Redesigning a nanobody against an MqsA family antitoxin

The target is a bacterial MqsA family antitoxin from a type II toxin-antitoxin system.

Target sequence: MECVICKHGTTRSDFVTVTLERDNFIVILKQVPADICQNCGEYYLSESVTAEVLQKAEDAVNKGAEVEIIRYVA

Starting nanobody, numbered sequentially along the chain: QVQLAESGGGLVQPGGSLRLSCSASGGTDGLQMMGWYRQAPGKQRELVASIGMHTEGITNYADSVKGRFTISRDNVEKRVYLEMNNLKPEDTAVYYCNAFVKIKEYWGQGTQVTVSS

Here is the predicted structure of the unmutated complex.
Amino acid sequence: MECVICKHGTTRSDFVTVTLERDNFIVILKQVPADICQNCGEYYLSESVTAEVLQKAEDAVNKGAEVEIIRYVA
Amino acid sequence: QVQLAESGGGLVQPGGSLRLSCSASGGTDGLQMMGWYRQAPGKQRELVASIGMHTEGITNYADSVKGRFTISRDNVEKRVYLEMNNLKPEDTAVYYCNAFVKIKEYWGQGTQVTVSS
């Protein structure tokens, strides 16, 4: 897959931890599917994965905990 | 670094309309999503609407704004718009532009929207 950042490299699949902060709340999502560019070395999420990450974070904030650690796993 | 510039807030009467705008600049390669969150005094920041900024244009809306608010995008200019119609006093909040680039989330400074009689 062509890298969306450098537009020169090919990507492979990997996993990352994404940390999202709100005022008094932190959501840590582990094992989030990501692409890594073999040319520039940058990690990024696809649009669809980003949408799910943000939804999971919104759900966690609505539960009222100050810290939530979530596995992405579908 | 990624910078977000918001505009369009203000004071309106109930039933009125406003249009918010936000542009992203400074390192926007890998921009995947933009959107709007809001925070009223004493409440948690909550999602209002989001839209995909790459290929798909995936939209998501909070239940409380469905049918009244519309998010739209300009992928080339890295800009999003929120058209807010039939505004209610409970829509009163600071509205924050949000962007997700690569694996990180970025926020604007916020723009005040006040709906009062």

All the structures and changes in binding described here come from computation, not from measurement.

What does I103L do in the binder's CDR3 loop?

Result: Predicted binding is weaker. Ile103 rests against the target's Tyr43, Tyr44 and Leu45, and leucine trades Tyr44 for Val16. The binder's Gln32 also loses its hydrogen bond to the backbone of target Glu47. The two side chains are equal in size but branch differently, so shape seems to matter on this hydrophobic patch.

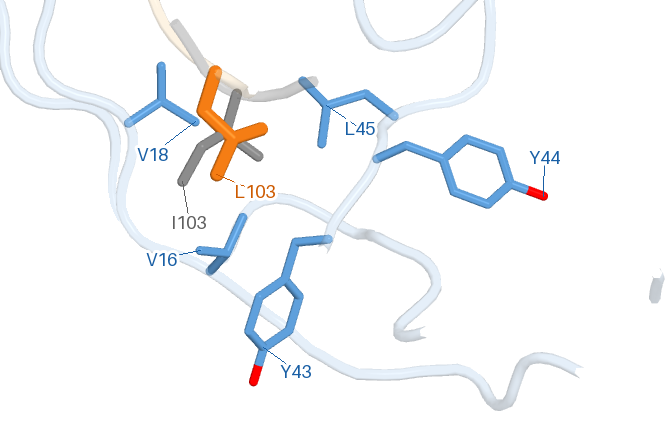
I103L, with the old side chain in gray, the new one in orange, and target residues including Val16, Tyr43, Tyr44 and Leu45 in blue. In every panel, a dashed line is a polar contact in that particular model; the text counts only contacts that most of the models share.

How does E105Y, further along CDR3, fare?

Result: This replacement is expected to reduce affinity. Glu105 touches the target's Leu20 and forms a salt bridge with its Arg22. Tyrosine contacts both and reaches target Leu54, but it has no charge to pair with the arginine. The added contact apparently cannot repay the lost salt bridge.

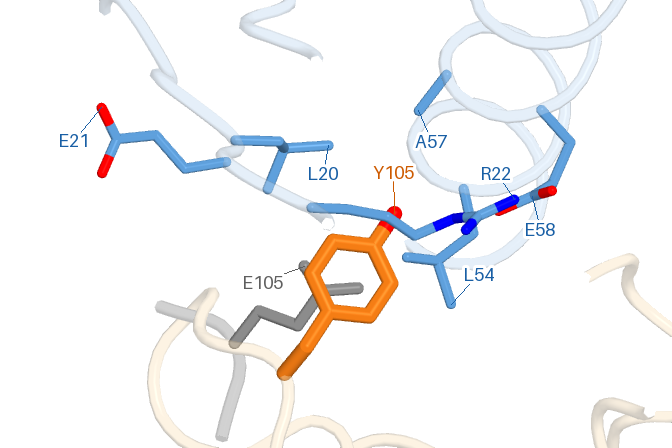
E105Y beside target Leu20, Arg22 and Leu54.

What happens with F100L, also in CDR3?

Result: Predicted binding is much weaker. The Phe100 ring lies across a largely hydrophobic target surface made of Val18, Leu45, Thr50 and Leu54. Leucine only grazes the last two, and the binder's Gln32 loses its hold on target Leu45. Leucine is nonpolar too, but probably lacks the breadth to span this surface.

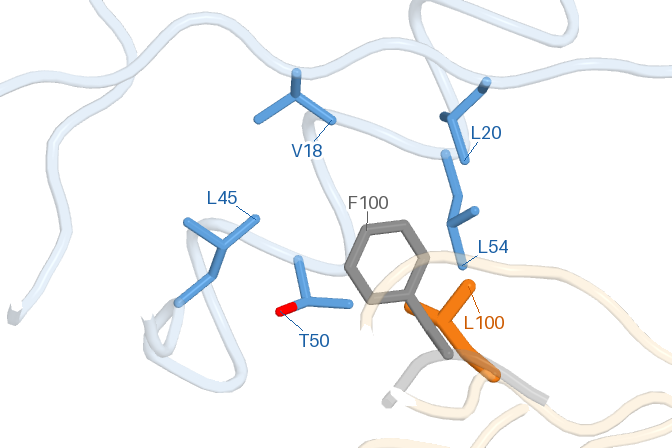
F100L among target Val18, Leu45, Thr50 and Leu54.

And F100G at the same position?

Result: A large drop in affinity is expected, and the nanobody can no longer be placed reliably on the target. Glycine removes the whole side chain that meets target Val18, Leu45, Thr50 and Leu54, which would presumably leave a hollow in the interface.

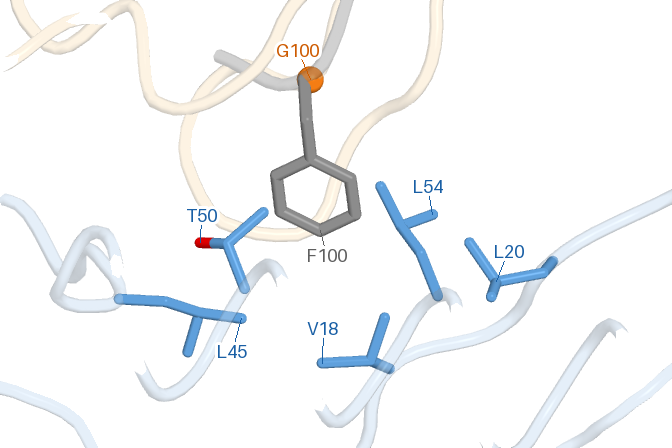
F100G overlaid on the parent's pose, with target Val18, Leu45, Thr50 and Leu54.

What is the effect of G52L in CDR2?

Result: The design is predicted to bind far more weakly. Gly52 makes only glancing contact with target Glu47, yet with leucine there the modelled complex becomes uncertain. Glycine fits tight spaces and allows unusual backbone angles, and the loop may depend on either property.

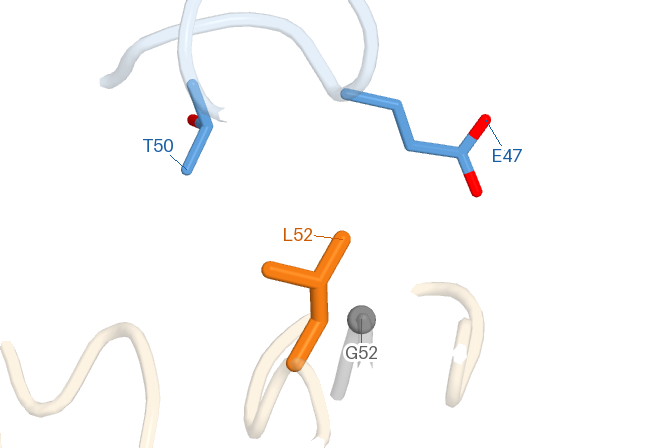
G52L near target Glu47 and Thr50.

What comes of combining D29V in CDR1 with E56N in CDR2?

Result: Together they are expected to reduce affinity. Valine touches target Ile5 as aspartate does, and asparagine keeps the backbone hydrogen bond to target Glu47, although the binder's Ile58 no longer leans against that glutamate. These small shifts explain little, and neither replacement can be singled out.

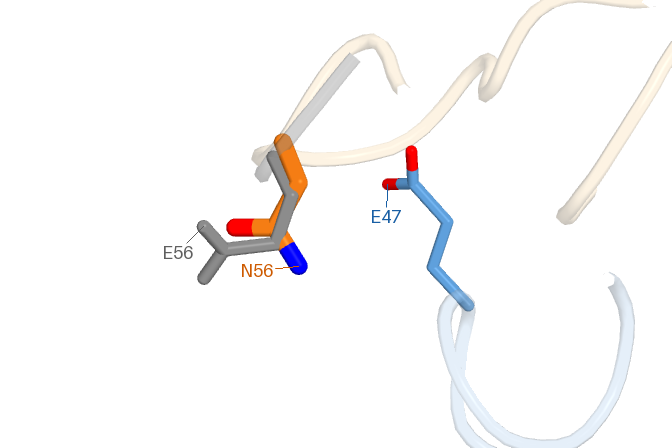
E56N next to target Glu47.

How do F100I and I103T behave together in CDR3?

Result: Predicted binding is far weaker, with no dependable arrangement of the two proteins. In the parent sequence, Phe100 and Ile103 together cover target Val18, Tyr43, Tyr44, Leu45, Thr50 and Leu54. Both new side chains are smaller and threonine is polar, so a loss of hydrophobic cover is plausible, though each one's share is unknown.

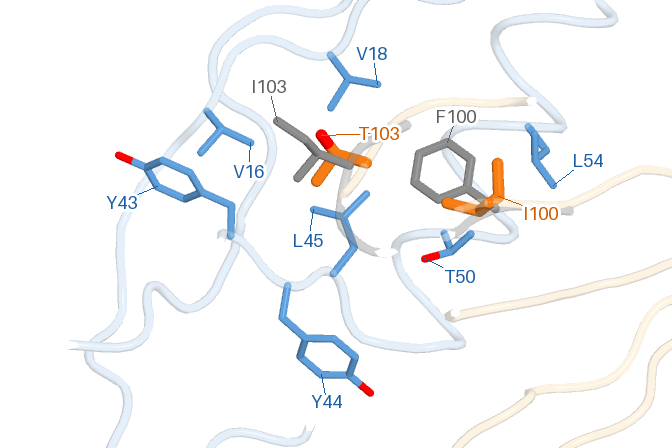
F100I and I103T with target Val18, Tyr43, Tyr44, Leu45 and Leu54.

What about D29I on its own?

Result: Modelled binding weakens. Isoleucine sits against target Ile5 just as Asp29 does, so the contacts do not explain the change. Both this design and the one containing D29V remove a negative charge near target Lys7, which may be worth more than extra nonpolar surface.

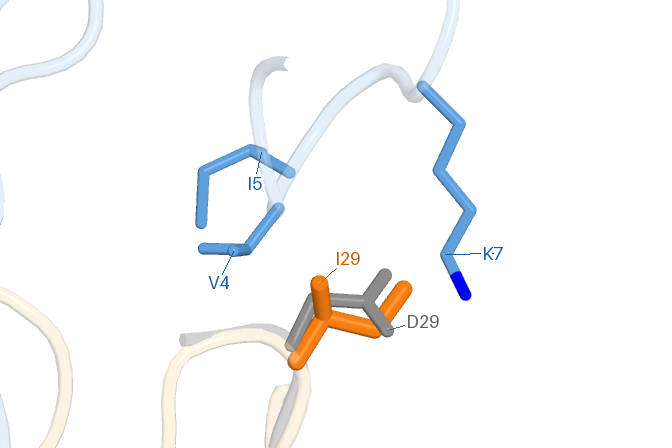
D29I beside target Val4, Ile5 and Lys7.

What follows from pairing G52V with I103W?

Result: The pair is expected to reduce affinity sharply, and the nanobody's position becomes unclear. Valine adds bulk where Gly52 skims target Glu47, while tryptophan is much larger than the isoleucine lying on target Tyr43, Tyr44 and Leu45. Crowding at either site could be responsible.

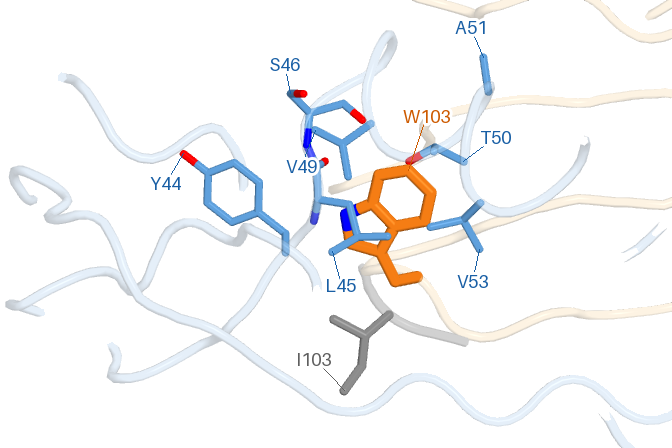
I103W overlaid on the parent's pose, with target Tyr44, Leu45, Ser46 and Thr50.

How does a design with G57K and F100W compare?

Result: Its predicted binding is much weaker, and no trustworthy complex emerges. In CDR2, the Gly57 backbone hydrogen bonds to target Glu47, an arrangement lysine might distort. Tryptophan keeps position 100 aromatic but may be too large for the space by target Val18 and Leu45. The two effects cannot be separated.

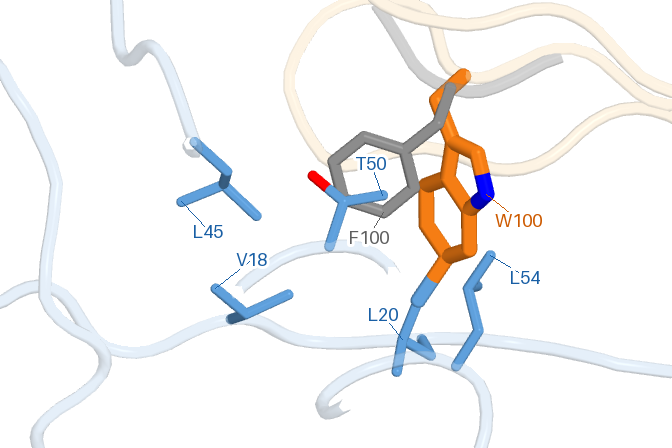
F100W among target Val18, Leu45, Thr50 and Leu54.

What does G30K do in CDR1?

Result: Computed affinity falls steeply. Gly30 just brushes the target's Val4 and Ile5, and the lysine design has no well-defined placement from which to read contacts. A long, charged side chain may suit those nonpolar neighbours poorly, or the loop may need glycine's flexibility.

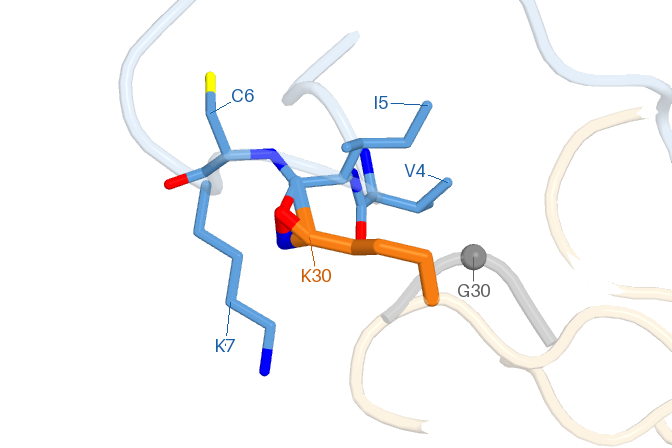
G30K near target Val4, Ile5, Cys6 and Lys7.

What happens when I58W accompanies F100D?

Result: Binding is predicted to be far weaker, and the docking geometry is unresolved. Ile58 in CDR2 fits against target Glu47 and Ser48, where tryptophan would need more room. Aspartate at position 100 would bury a charge against target Val18, Leu45 and Leu54, which is usually costly. Either or both could contribute.

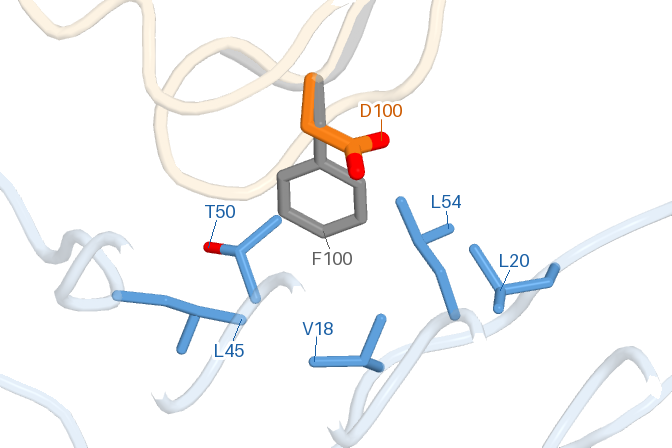
F100D overlaid on the parent's pose, with target Val18, Leu45, Thr50 and Leu54.

What is the effect of Q32S in CDR1 with T55A in CDR2?

Result: Predicted binding is stronger, and this design replaces the starting nanobody as the parent sequence. Gln32 hydrogen bonds to the backbone of target Leu45 and Glu47, whereas the shorter serine bonds to target Thr50. Binder positions 55 and 56 lose their backbone hydrogen bonds to Glu47, while the binder's His54 settles against target Ser46 and Glu47. Smaller side chains may let the loops seat differently, but neither replacement can take the credit alone.

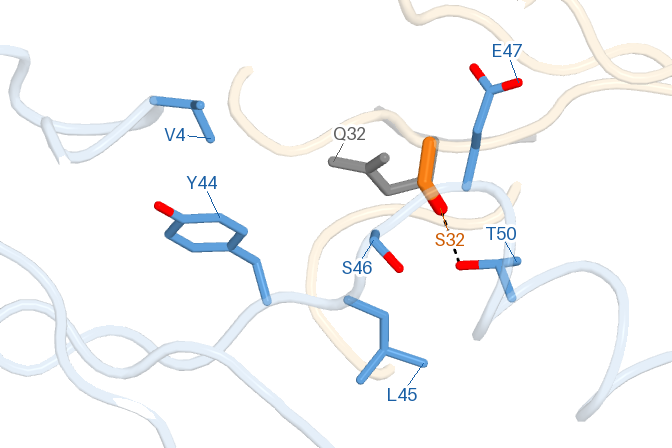
Q32S with target Leu45, Ser46, Glu47 and Thr50.

How do E56A and G57R affect this parent sequence?

Result: They are expected to reduce affinity greatly, leaving the binding mode in doubt. The binder's Glu56 lies close to target Glu47, so alanine should remove a repulsion between like charges, but it also trims a side chain that makes contact there. Arginine, meanwhile, replaces a glycine whose backbone bonds to Glu47. Disturbing the loop may outweigh any electrostatic benefit.

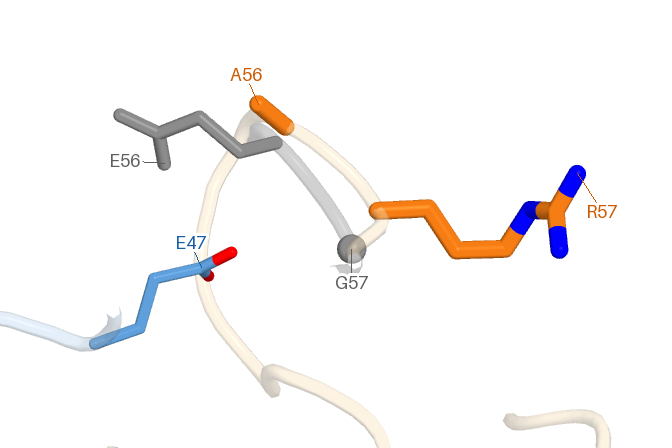
E56A and G57R overlaid on the parent's pose, beside target Glu47.

What does H54Q do in CDR2?

Result: The replacement is expected to enhance affinity, and it joins Q32S and T55A in the parent sequence. Glutamine keeps histidine's contacts with target Ser46 and Glu47 and adds hydrogen bonds to the backbone of target Leu45 and Glu47, the same residues Gln32 engages in the starting design. Its flexible amide can both donate and accept hydrogen bonds, which suits exposed backbone. That gain seems to outweigh losses in CDR3, where Lys102 gives up its backbone hydrogen bond to target Leu45 and Ile103 its contact with that residue.

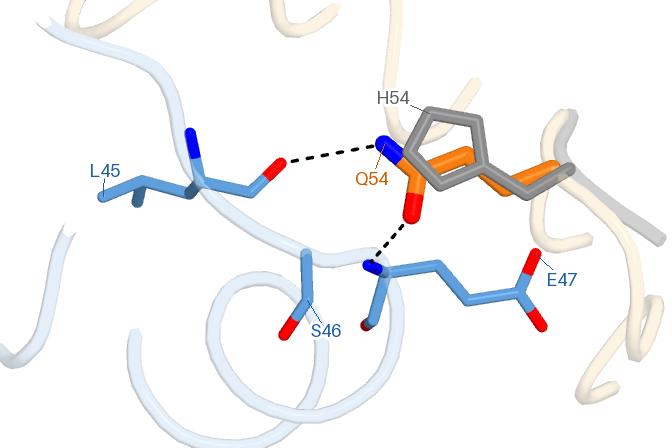
H54Q alongside target Leu45, Ser46 and Glu47.

How does G57P fare in the same loop?

Result: Predicted binding is weaker. Proline has no backbone NH to donate, and the hydrogen bond from Gly57 to target Glu47 gives way to a faint contact. The binder's Gln54 also loses its bond to target Leu45. Lys102 and Ile103 in CDR3 regain their contacts with that leucine, but this apparently does not compensate.

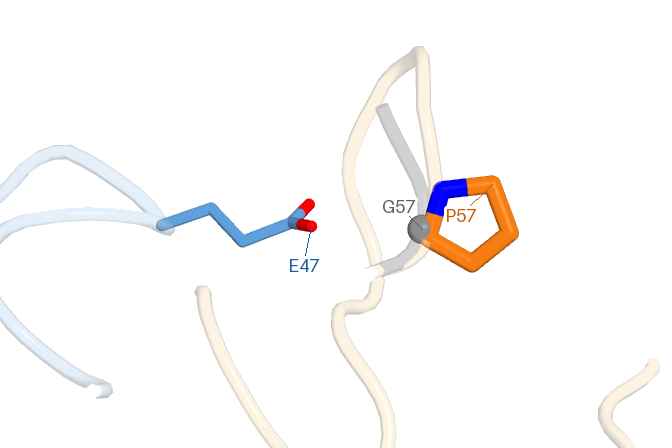
G57P next to target Glu47.

What changes with E105D in CDR3?

Result: Predicted affinity is about the same, and the parent sequence keeps Glu105. Aspartate preserves both the contact with target Leu20 and the salt bridge with target Arg22. In the binder's framework, Tyr37 loses a hydrogen bond to that arginine while Leu47 gains a backbone bond to target Glu58. Set beside E105Y, this suggests that charge matters more than length here.

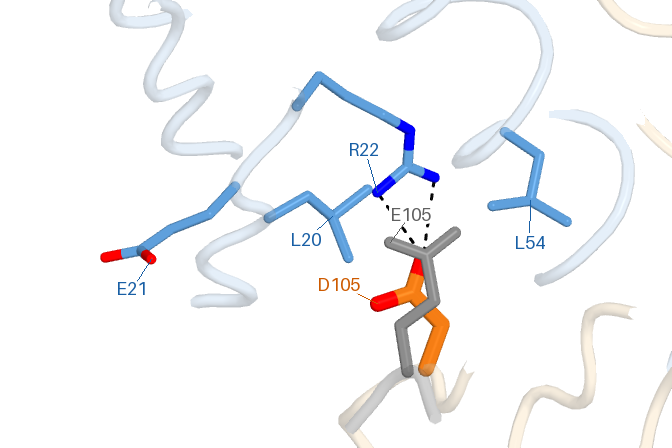
E105D beside target Leu20, Arg22 and Leu54.

What about I103F, two residues away?

Result: This design is predicted to bind more weakly. Phenylalanine touches target Val16 and Tyr43, as Ile103 does in the current parent sequence. The binder's Lys102 recovers its backbone bond to target Leu45, while its framework Gln44 loses contact with target Phe25. These exchanges offer no clear explanation, though I103L likewise points to a preference for isoleucine's shape.

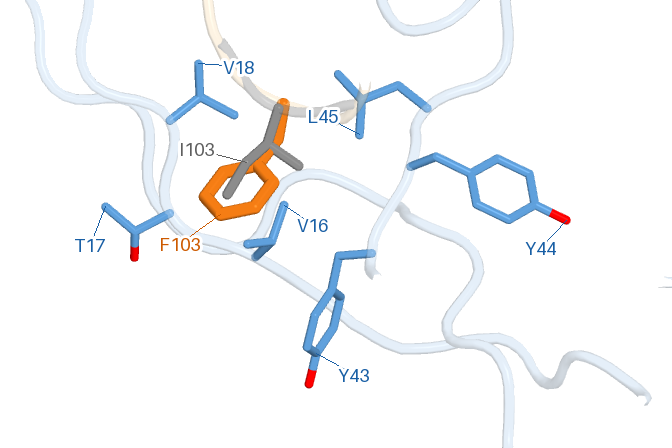
I103F with target Val16, Tyr43, Tyr44 and Leu45.

The best design overall carries Q32S, H54Q and T55A. Its predicted binding is stronger than the starting nanobody's, and its interface is modelled with confidence.

Final sequence: QVQLAESGGGLVQPGGSLRLSCSASGGTDGLSMMGWYRQAPGKQRELVASIGMQAEGITNYADSVKGRFTISRDNVEKRVYLEMNNLKPEDTAVYYCNAFVKIKEYWGQGTQVTVSS

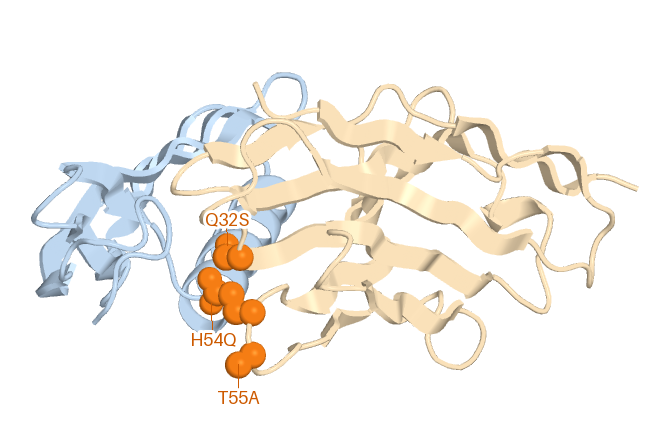
The final complex, with the target in pale blue, the binder in pale orange, and the side chains changed by Q32S, H54Q and T55A as orange spheres.

For this target, the predictions favor closely fitted hydrophobic side chains in CDR3: phenylalanine at binder position 100, over target Val18, Leu45 and Thr50, and isoleucine at 103, against target Val16 and Tyr43. Around them they favor complementary charge, most clearly glutamate or aspartate at 105 facing target Arg22. The final model also pairs binder Asp29 with target Lys7 and binder Lys102 with target Glu42.

Along the target stretch from Leu45 to Thr50, the predictions favor hydrogen bonding, supplied by the binder's Gln54, the backbone of its Gly57 and Ile58, and Ser32, which is tested only together with Ala55. They argue against shrinking Phe100, swapping Ile103 for leucine or phenylalanine, or removing the acids at 29 and 105. They also favor leaving the binder's glycines at 30, 52 and 57 alone, since every design that replaces one is predicted to bind more weakly.